Fitting an antibody to a bacterial DUF2274 protein

An arginine sits on a helix in this site, flanked by a glycine and a tyrosine, offering both a positive charge and a long side chain to lean against. It belongs to the target, a bacterial DUF2274 domain-containing protein, and the binder was an antibody Fv. All structures and binding outcomes here were predicted by computer, not measured.

Target: MDVDETRPGEFRVTVSEGKSRSTHTVTVDPAYARRLGGDAVDAAALVRRSFEFLLEREPKESILGTFALPVIGRYFPEYEREIARRLGG

Starting antibody: VH: EVQLVESGGGLVQPGGSLRLSCAASGFTFSNYDFHWVRQAPGKGLEWVAYISPSGGRTSYADSVKGRFTISADTSKNTAYLQMNSLRAEDTAVYYCAREGVDRSKSDDRSAELGFAYWGQGTLVTVSS VL: DIQMTQSPSSLSASVGDRVTITCRASQSIENYLAWYQQKPGKAPKLLIYSATTLQSGVPSRFSGSRSGTDFTLTISSLQPEDFATYYCQQLLQSPLTFGQGTKVEIK

A model of the two together, with the target as the first chain:
């Protein structure tokens, strides 16, 4: 999985599984990132951890093509608690 | 033609139970997510619950957690709301709504879409 | 939870008036905002989604705009069929909260 910041607060995520790949565009509001991971949070790391969380629960084809990072919590209510724990660990 | 039809409302005493149904037609049921939204008489809209039939995922408003259960039966194209331990404040018209997101399509910002399809509503009255 | 503070609670207007209704989100919701119209005894009708996009079949006198966490529904020239209650809804995170509603009444 590759996570590239294409412009401030916007990330391209490429997920490869054998011969297939998917690409996703994810926006991250800095205030949101700080609420999850504190003042020193690395937004790219947050996005990477978030996709690890998603891929444990659904195939890459079920992940939205373009979304704001908090949208994960709309579909997975445990997301914010789990990702905060993983960032702390 | 997309249609949602609610049923199962009625008069019930506090502490009682009701099961609401939302019968869906005109689209592939398992490709969409469903919501229950309620409106107390003379009051505003309150989001209640959500189900993703394809993923089996659910979410609830704090006011109904532990008392209400949303479910779906894809073989019947129907979503359900089981309401237990009913209280007077649960008195409302209950609407079923379909999300605009077509989960069979991988490539859009569908989560920004509103609820374009609603049923007619079914009245639940919780009173002694 | 994300709160949606809608204002005004009610307003009186005449046919032909320009009407403006606002919602403020308690935190950034980007463009994850919808507007609904509801008439007595009816289900809500979607007017605007993605903050600014007009739903199919909705008259062009309806428009939505965003400035940060402030969202506005505008009716450029009020028609008799527009007397109703209007709601905003945030769609970013559960619970998918609505504003309190704005009743638009005949003056």
């Amino acid at each position: 999985m590759d996570v590239d910041e294409t412009r401030p607060g916007e990330f391209r995520v490429t997920v490869s599984e054998g011969k297939s790949r998917s690409t996703h565009t994810v926006t991250v509001d800095p205030a949101y990132a700080r609420r999850l991971g504190g003042d020193a949070v690395d937004a790219a790391a947050l996005v990477r951890r978030s996709f690890e969380f998603l891929l444990e629960r659904e195939p890459k084809e079920s992940i939205l093509g373009t979304f704001a990072l908090p949208v994960i919590g709309r579909y997975f209510p445990e997301y914010e608690r789990e990702i905060a724990r993983r960032l702390g660990g | 033609e997309v249609q949602l039809v609610e049923s199962g409302g009625g008069l019930v005493q506090p502490g009682g139970s009701l099961r609401l149904s939302c019968a869906a037609s005109g689209f592939t049921f398992s490709n969409y997510d469903f919501h229950w939204v309620r409106q107390a008489p003379g009051k505003g809209l309150e989001w209640v619950a959500y189900i993703s039939p394809s993923g089996g995922r659910t979410s609830y408003a704090d006011s109904v957690k532990g008392r209400f259960t949303i479910s779906a039966d894809t073989s019947k194209n129907t979503a359900y709301l089981q309401m237990n331990s009913l209280r007077a404040e649960d008195t409302a018209v209950y609407y079923c709504a379909r999300e605009g997101v077509d989960r069979s399509k991988s490539d859009d910002r569908s989560a920004e879409l509103g609820f374009a399809y609603w049923g007619q509503g079914t009245l639940v009255t919780v009173s002694s | 939870d994300i709160q949606m503070t809608q204002s005004p609670s009610s307003l009186s207007a005449s046919v032909g008036d320009r009407v403006t209704i606002t919602c403020r989100a308690s935190q950034s919701i980007e463009n994850y905002l919808a507007w609904y119209q509801q008439k007595p005894g009816k289900a809500p009708k979607l007017l605007i989604y993605s903050a600014t996009t007009l739903q199919s079949g909705v008259p062009s006198r309806f428009s939505g705009s965003r400035s940060g966490t402030d969202f506005t529904l505008t009716i450029s020239s009020l028609q008799p069929e527009d007397f109703a209650t209007y709601y905003c809804q945030q769609l970013l995170q559960s619970p998918l909260t609505f504003g309190q509603g704005t009743k638009v009444e005949i003056k």

Numbering runs sequentially along each chain. The arginine is target R74. Each variant was built on, and compared with, the best design so far, called the reference.

1. Light-chain Y32D replaced a ring that lay against target A68 and V71 and hydrogen-bonded to the A68 backbone, while light-chain L92S replaced a leucine resting on target P70. The variant looked like a far worse binder in the prediction. No reliable pose emerged. Small polar side chains probably covered this nonpolar patch poorly.

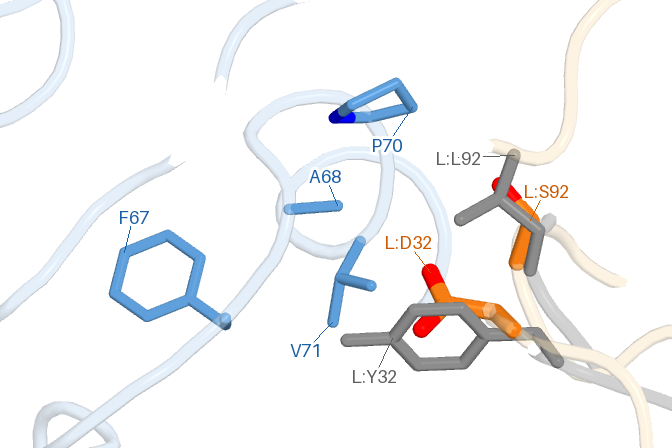
Light-chain Y32D and L92S near target A68, P70 and V71, with old side chains gray, new ones orange and target residues blue. Each close-up shows one of several predicted models, with close polar atoms joined by dashes; the text goes by what most predictions agree on, which may be fewer bonds.

2. Heavy-chain D108L came with light-chain Q93E and S94E. D108 had grazed target G65 and T66, S94 had grazed R74, and Q93 had hydrogen-bonded to E80 and the P70 backbone. The swaps were expected to lower affinity sharply. The antibody could not be placed confidently, though added negative charge near target E80 was one plausible problem.

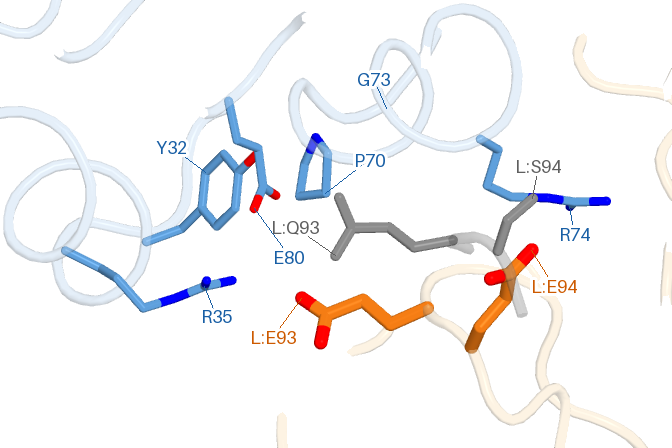
Light-chain Q93E and S94E near target P70, R74 and E80.

3. Light-chain Q27W, Y32L and L92W changed residues that had, respectively, brushed target R35, covered A68 and V71, and leaned on P70. With these swaps, the predicted grip was much looser. There was no trustworthy pose, but leucine could not have supplied the tyrosine's hydrogen bond, and tryptophan may have been too bulky.

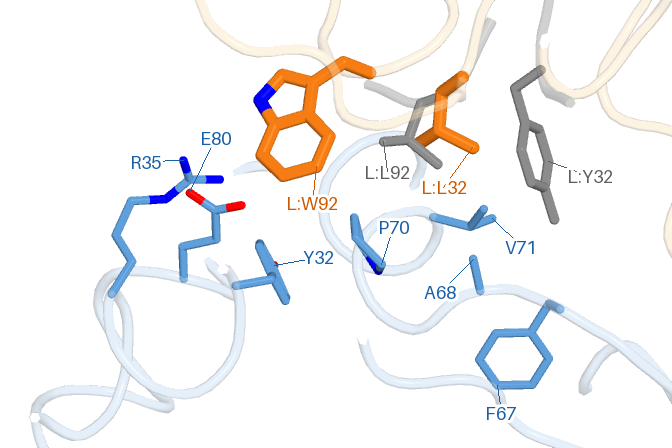
Light-chain L92W and Y32L near target A68, P70 and V71.

4. Light-chain L91V and L92I altered a residue whose backbone bonded to target R74 and its neighbor against P70. The modelled binder looked neither better nor worse, so the reference stayed. Both contacts survived, presumably because one needed only backbone and the other suited a similar nonpolar side chain. Heavy-chain L113 gained contact with target R74, while heavy-chain A111 lost its bond to it.

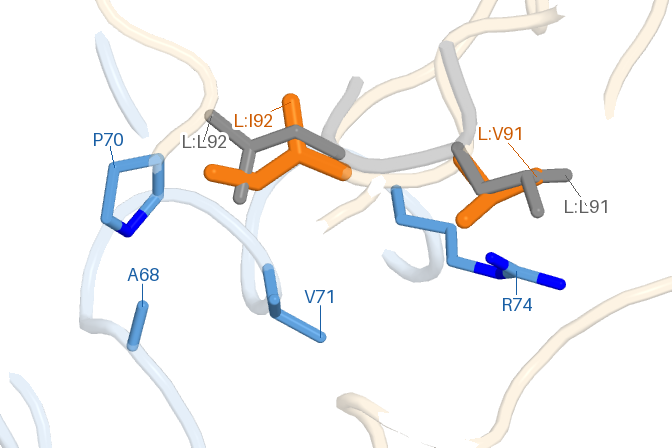
Light-chain L92I and L91V near target P70, V71 and R74.

5. Heavy-chain Y50N and S106R accompanied light-chain Y32D. Y50 had rested against target Y75, S106 had made a backbone-to-backbone bond with G65, and Y32 had covered A68 and V71. Affinity was expected to fall steeply. No dependable pose was found, and stripping aromatic surface from both chains may have been too costly.

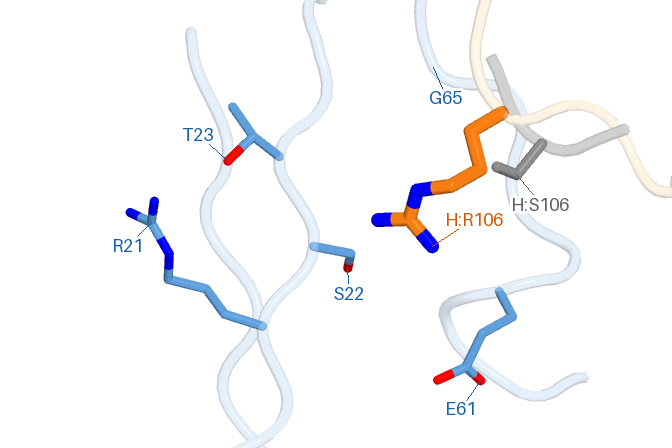
Heavy-chain S106R near target S22, T23 and G65.

6. Heavy-chain G55S changed a residue with no lasting target contact, and heavy-chain S106Y changed the serine bonded to target G65. The predicted grip tightened, and this became the reference. Y106 kept the backbone bond and spread across target S22, T23, H24 and G65, while S55 made no consistent contact. The ring's reach onto the strand was the likelier cause, although neither swap was tried alone.

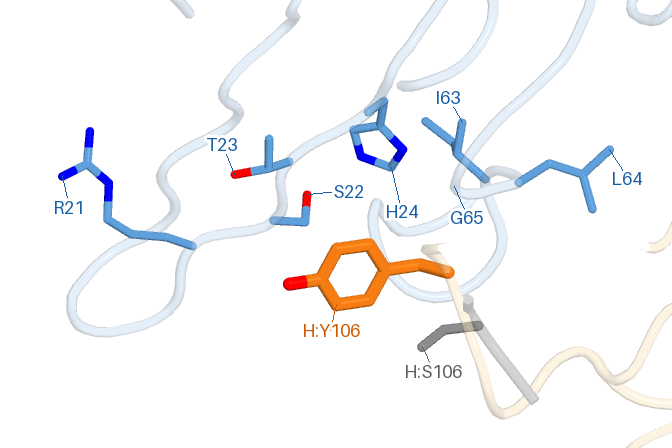
Heavy-chain S106Y near target S22, T23, H24 and G65.

7. Heavy-chain R103T and S110I joined light-chain L96Y. R103 had bonded to the target S62 backbone, S110 had skimmed L64, and L96 had pressed against R74. This looked like a much worse binder in the model. With no credible pose, crowding of target R74 by the larger ring was only a guess.

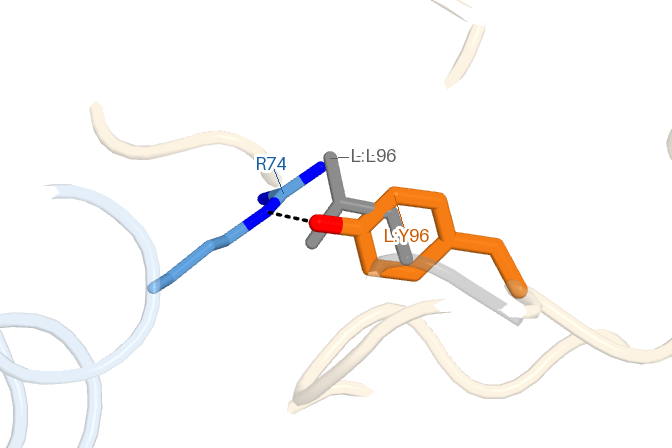
Light-chain L96Y beside target R74.

8. Heavy-chain D33M and R103H were paired with light-chain Q93S. D33 had brushed target Y75, R103 had reached the S62 backbone, and Q93 had linked P70 and E80. A large loss of affinity was expected. The pose was too uncertain to read, but serine was probably too short to preserve the glutamine's bonds.

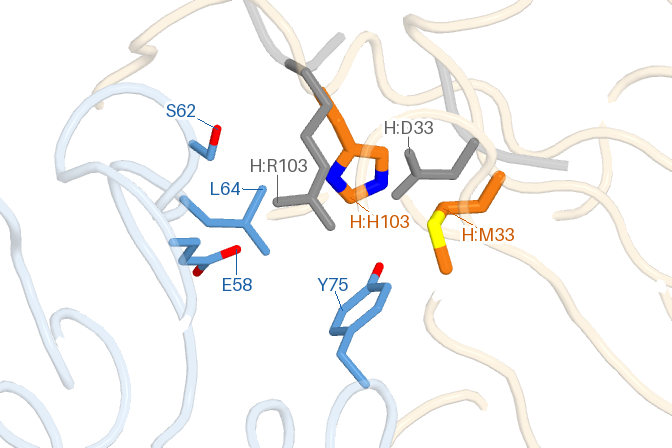
Heavy-chain R103H and D33M near target S62, L64 and Y75.

9. Heavy-chain Y50I and light-chain Y32V replaced the rings against target Y75 and against A68 and V71. The computed grip became far looser. No convincing pose appeared, suggesting that nonpolar character alone could not stand in for tyrosine at one or both positions.

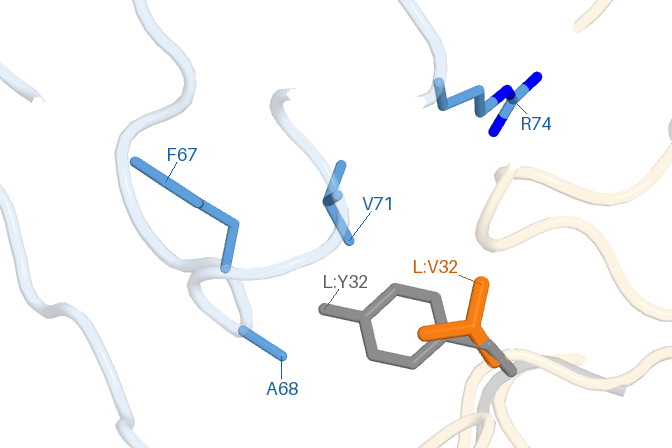
Light-chain Y32V near target A68 and V71.

10. Heavy-chain V101L and R109Y came with light-chain Q93K. V101 had lightly touched target L64 and Y75, R109 had lain along T66, and Q93 had bonded to P70 and E80. The variant looked far worse as a predicted binder. Lysine might have complemented target E80, but no reliable pose formed and the cause remained open.

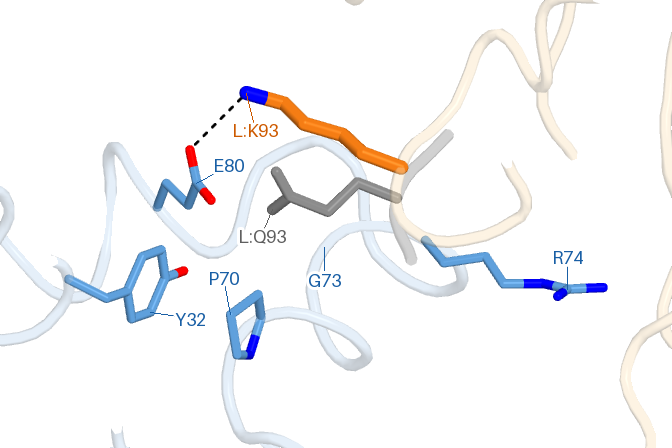
Light-chain Q93K near target P70 and E80.

11. Heavy-chain Y50R and light-chain Y32I and L91V changed residues contacting target Y75, the A68 and V71 patch, and R74, respectively. The swaps were expected to lower affinity. R50 lay against target Y75 and bonded to the R74 and Y75 backbones, and V91 kept its bond. However, I32 only grazed the patch, without a hydrogen bond, and light-chain L96 lost target R74. Those losses probably outweighed the gains.

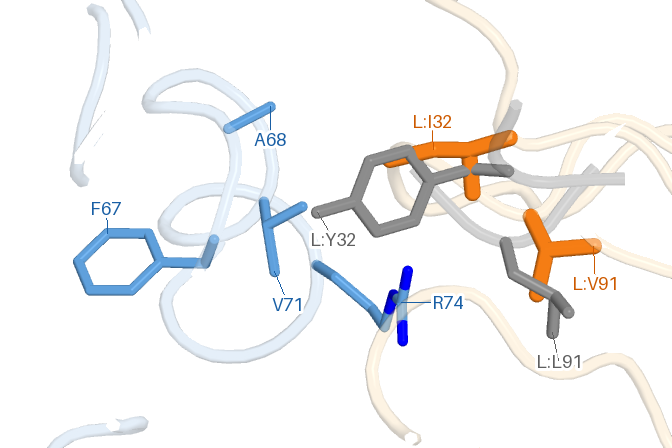
Light-chain Y32I and L91V near target A68, V71 and R74.

12. Heavy-chain R57K changed an arginine that paired with target E58 and touched F76, while heavy-chain Y106D removed the ring across S22 to H24. The modelled grip loosened. K57 kept both contacts and added target Y75, but D106 held no consistent contact, and heavy-chain E99 lost touch with Y75. Losing the ring was the likelier explanation.

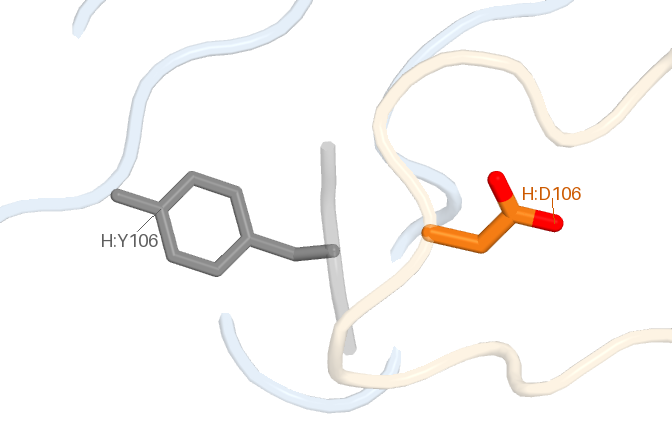
Heavy-chain Y106D, with the old binder laid onto the new pose and no target residue near enough to draw.

13. Heavy-chain S59I replaced a serine against target P77, and heavy-chain R103I removed the arginine bonded to the S62 backbone. The predicted binder looked better and became the reference. I59 contacted both target Y75 and P77, whereas I103 merely brushed E61. A larger nonpolar side chain plausibly suited those rings, though the swaps were not separated.

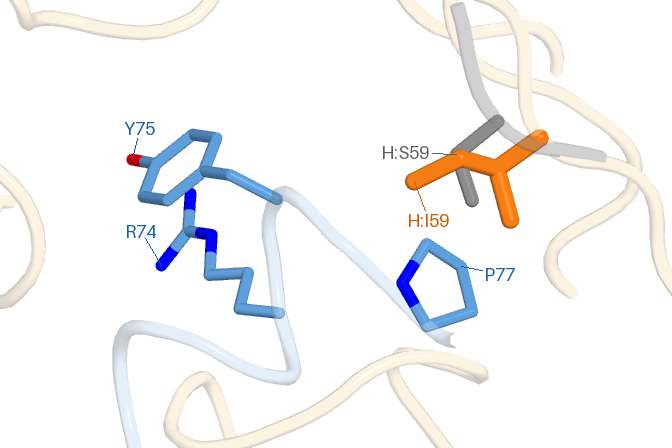
Heavy-chain S59I near target Y75 and P77.

14. Heavy-chain I103R and D107Y accompanied light-chain Q93E. I103 had skimmed target E61, D107 had no stable contact, and Q93 had bonded to P70 and E80. Affinity was expected to drop. R103 bonded to target E58 and S62, and Y107 reached R21 to T23. E93 formed a salt bridge with target R35 but gave up the glutamine's bonds and sat near negative E80, a likely penalty. Heavy-chain A111 lost its bond to target R74, and light-chain S94 stopped leaning on it.

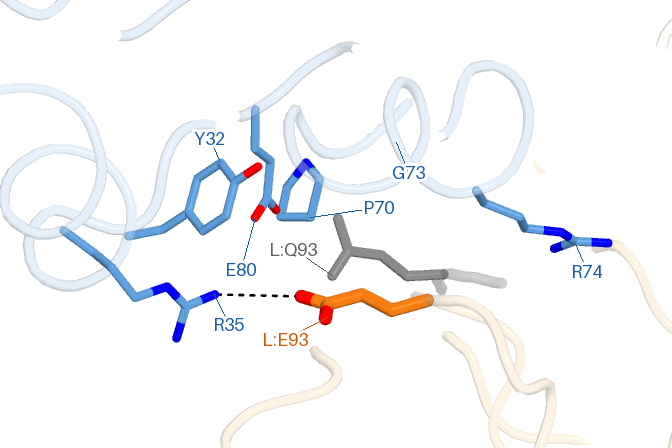
Light-chain Q93E near target R35, P70 and E80.

15. Heavy-chain D107Y and light-chain Q93E were tried with I103 left in place, again changing the unengaged aspartate and the glutamine bonded to target P70 and E80. The predicted grip was looser. Y107 lay over target S22 to H24, but E93 again faced E80's like charge, and light-chain S94 lost R74. Pairing with target R35 apparently did not compensate.

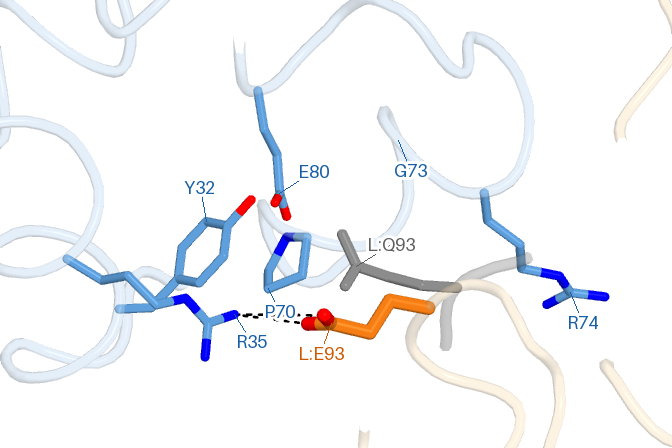
Light-chain Q93E among target R35, R74 and E80.

16. Heavy-chain D107Y, at the position without stable contacts, was combined with light-chain S28R, whose serine had grazed target D29. The modelled binder looked about equal to the reference, which stayed. Y107 touched target T23 and bonded to its backbone, while R28 only brushed D29. The contrast with variant 15 suggested that Q93E had been the liability there.

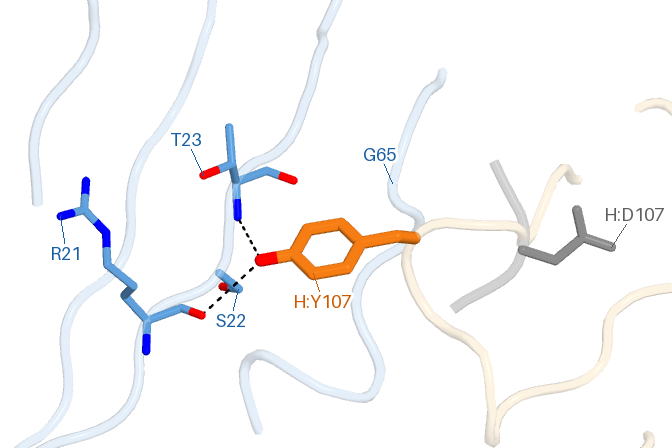
Heavy-chain D107Y near target S22 and T23, with the old binder laid onto the new pose.

17. Heavy-chain E99D shortened the acid in a salt bridge with target R74, alongside heavy-chain D107Y and light-chain S28R at those previously peripheral positions. The swaps were expected to raise affinity, and all were carried forward. D99 kept the bridge, Y107 lay against target S22 and H24 and bonded to the T23 backbone, and R28 now paired with D29. Only E99D distinguished this from variant 16, so the shorter acid may have let the other side chains settle better.

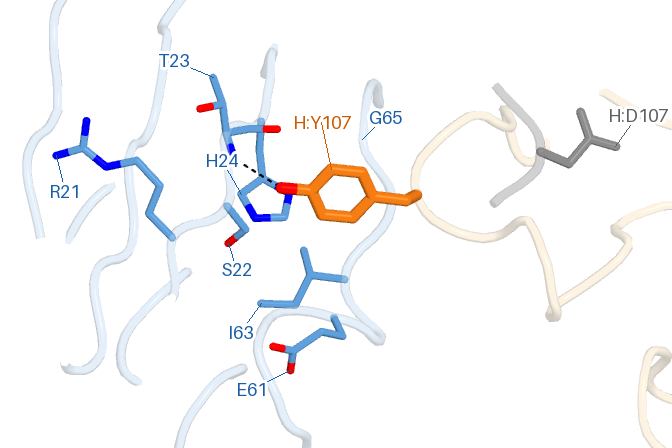
Heavy-chain D107Y near target S22, T23 and H24, with the old binder laid onto the new pose.

18. Heavy-chain Y50M and Y107S and light-chain L92Y changed residues against target Y75, the S22 to H24 strand, and P70 and V71, respectively. The predicted grip was much looser. The pose shifted: M50 still met target Y75 and Y92 bonded to R74 and E80, but S107 only grazed T66. Heavy-chain I59 lost target P77, heavy-chain A111 its R74 bond, and light-chain R28 its D29 bridge. The new bonds apparently could not offset these scattered losses.

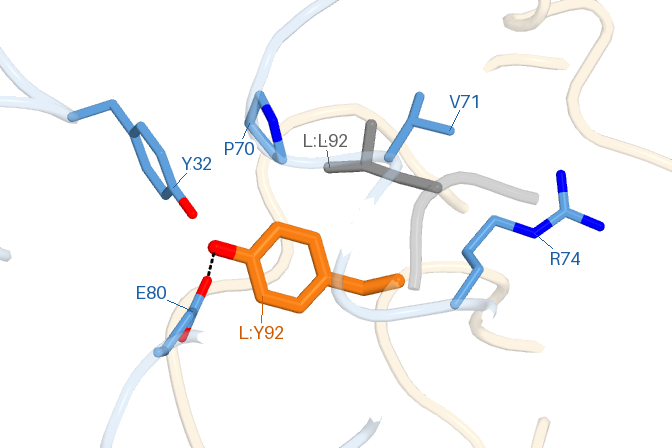
Light-chain L92Y near target P70, R74 and E80.

The best design was variant 17, carrying heavy-chain G55S, S59I, E99D, R103I, S106Y and D107Y, plus light-chain S28R. It was predicted to bind far better than the start, with moderate confidence in its interface.

Final antibody: VH: EVQLVESGGGLVQPGGSLRLSCAASGFTFSNYDFHWVRQAPGKGLEWVAYISPSSGRTIYADSVKGRFTISADTSKNTAYLQMNSLRAEDTAVYYCARDGVDISKYYDRSAELGFAYWGQGTLVTVSS VL: DIQMTQSPSSLSASVGDRVTITCRASQRIENYLAWYQQKPGKAPKLLIYSATTLQSGVPSRFSGSRSGTDFTLTISSLQPEDFATYYCQQLLQSPLTFGQGTKVEIK

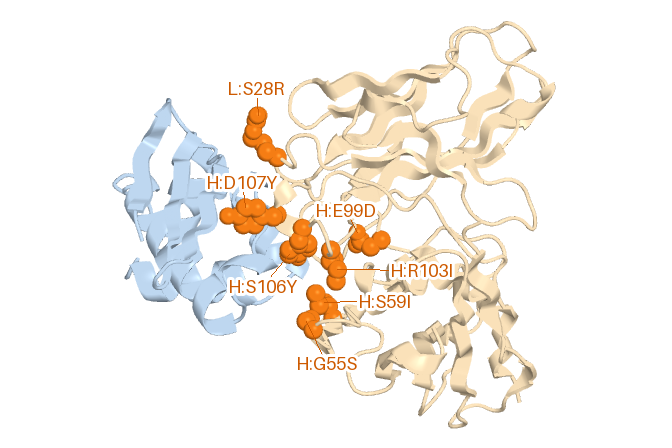
The final complex, with the target pale blue, the binder pale orange and side chains that differ from the start as orange spheres.

The predictions favored surrounding target R74 with an acid at heavy-chain 99, preferably aspartate here, leucine at light-chain 96, and backbone bonds from heavy-chain 111 and light-chain 91. Nearby, they favored tyrosine at light-chain 32 for target A68 and V71, leucine or isoleucine at light-chain 92 for P70, and neutral glutamine at light-chain 93 for P70 and E80. Target Y75 to P77 suited heavy-chain Y50, a long basic residue at 57 and isoleucine at 59. At the edges, the target's S22 to H24 strand suited tyrosines at heavy-chain 106 and 107, although only Y107 remained among the final main contacts, and target D29 could pair with light-chain R28.

The predictions argued against putting an acid beside target E80 and against replacing heavy-chain Y50, light-chain Y32 or light-chain Q93. Every variant that changed one of these fared worse, though always in company with other swaps.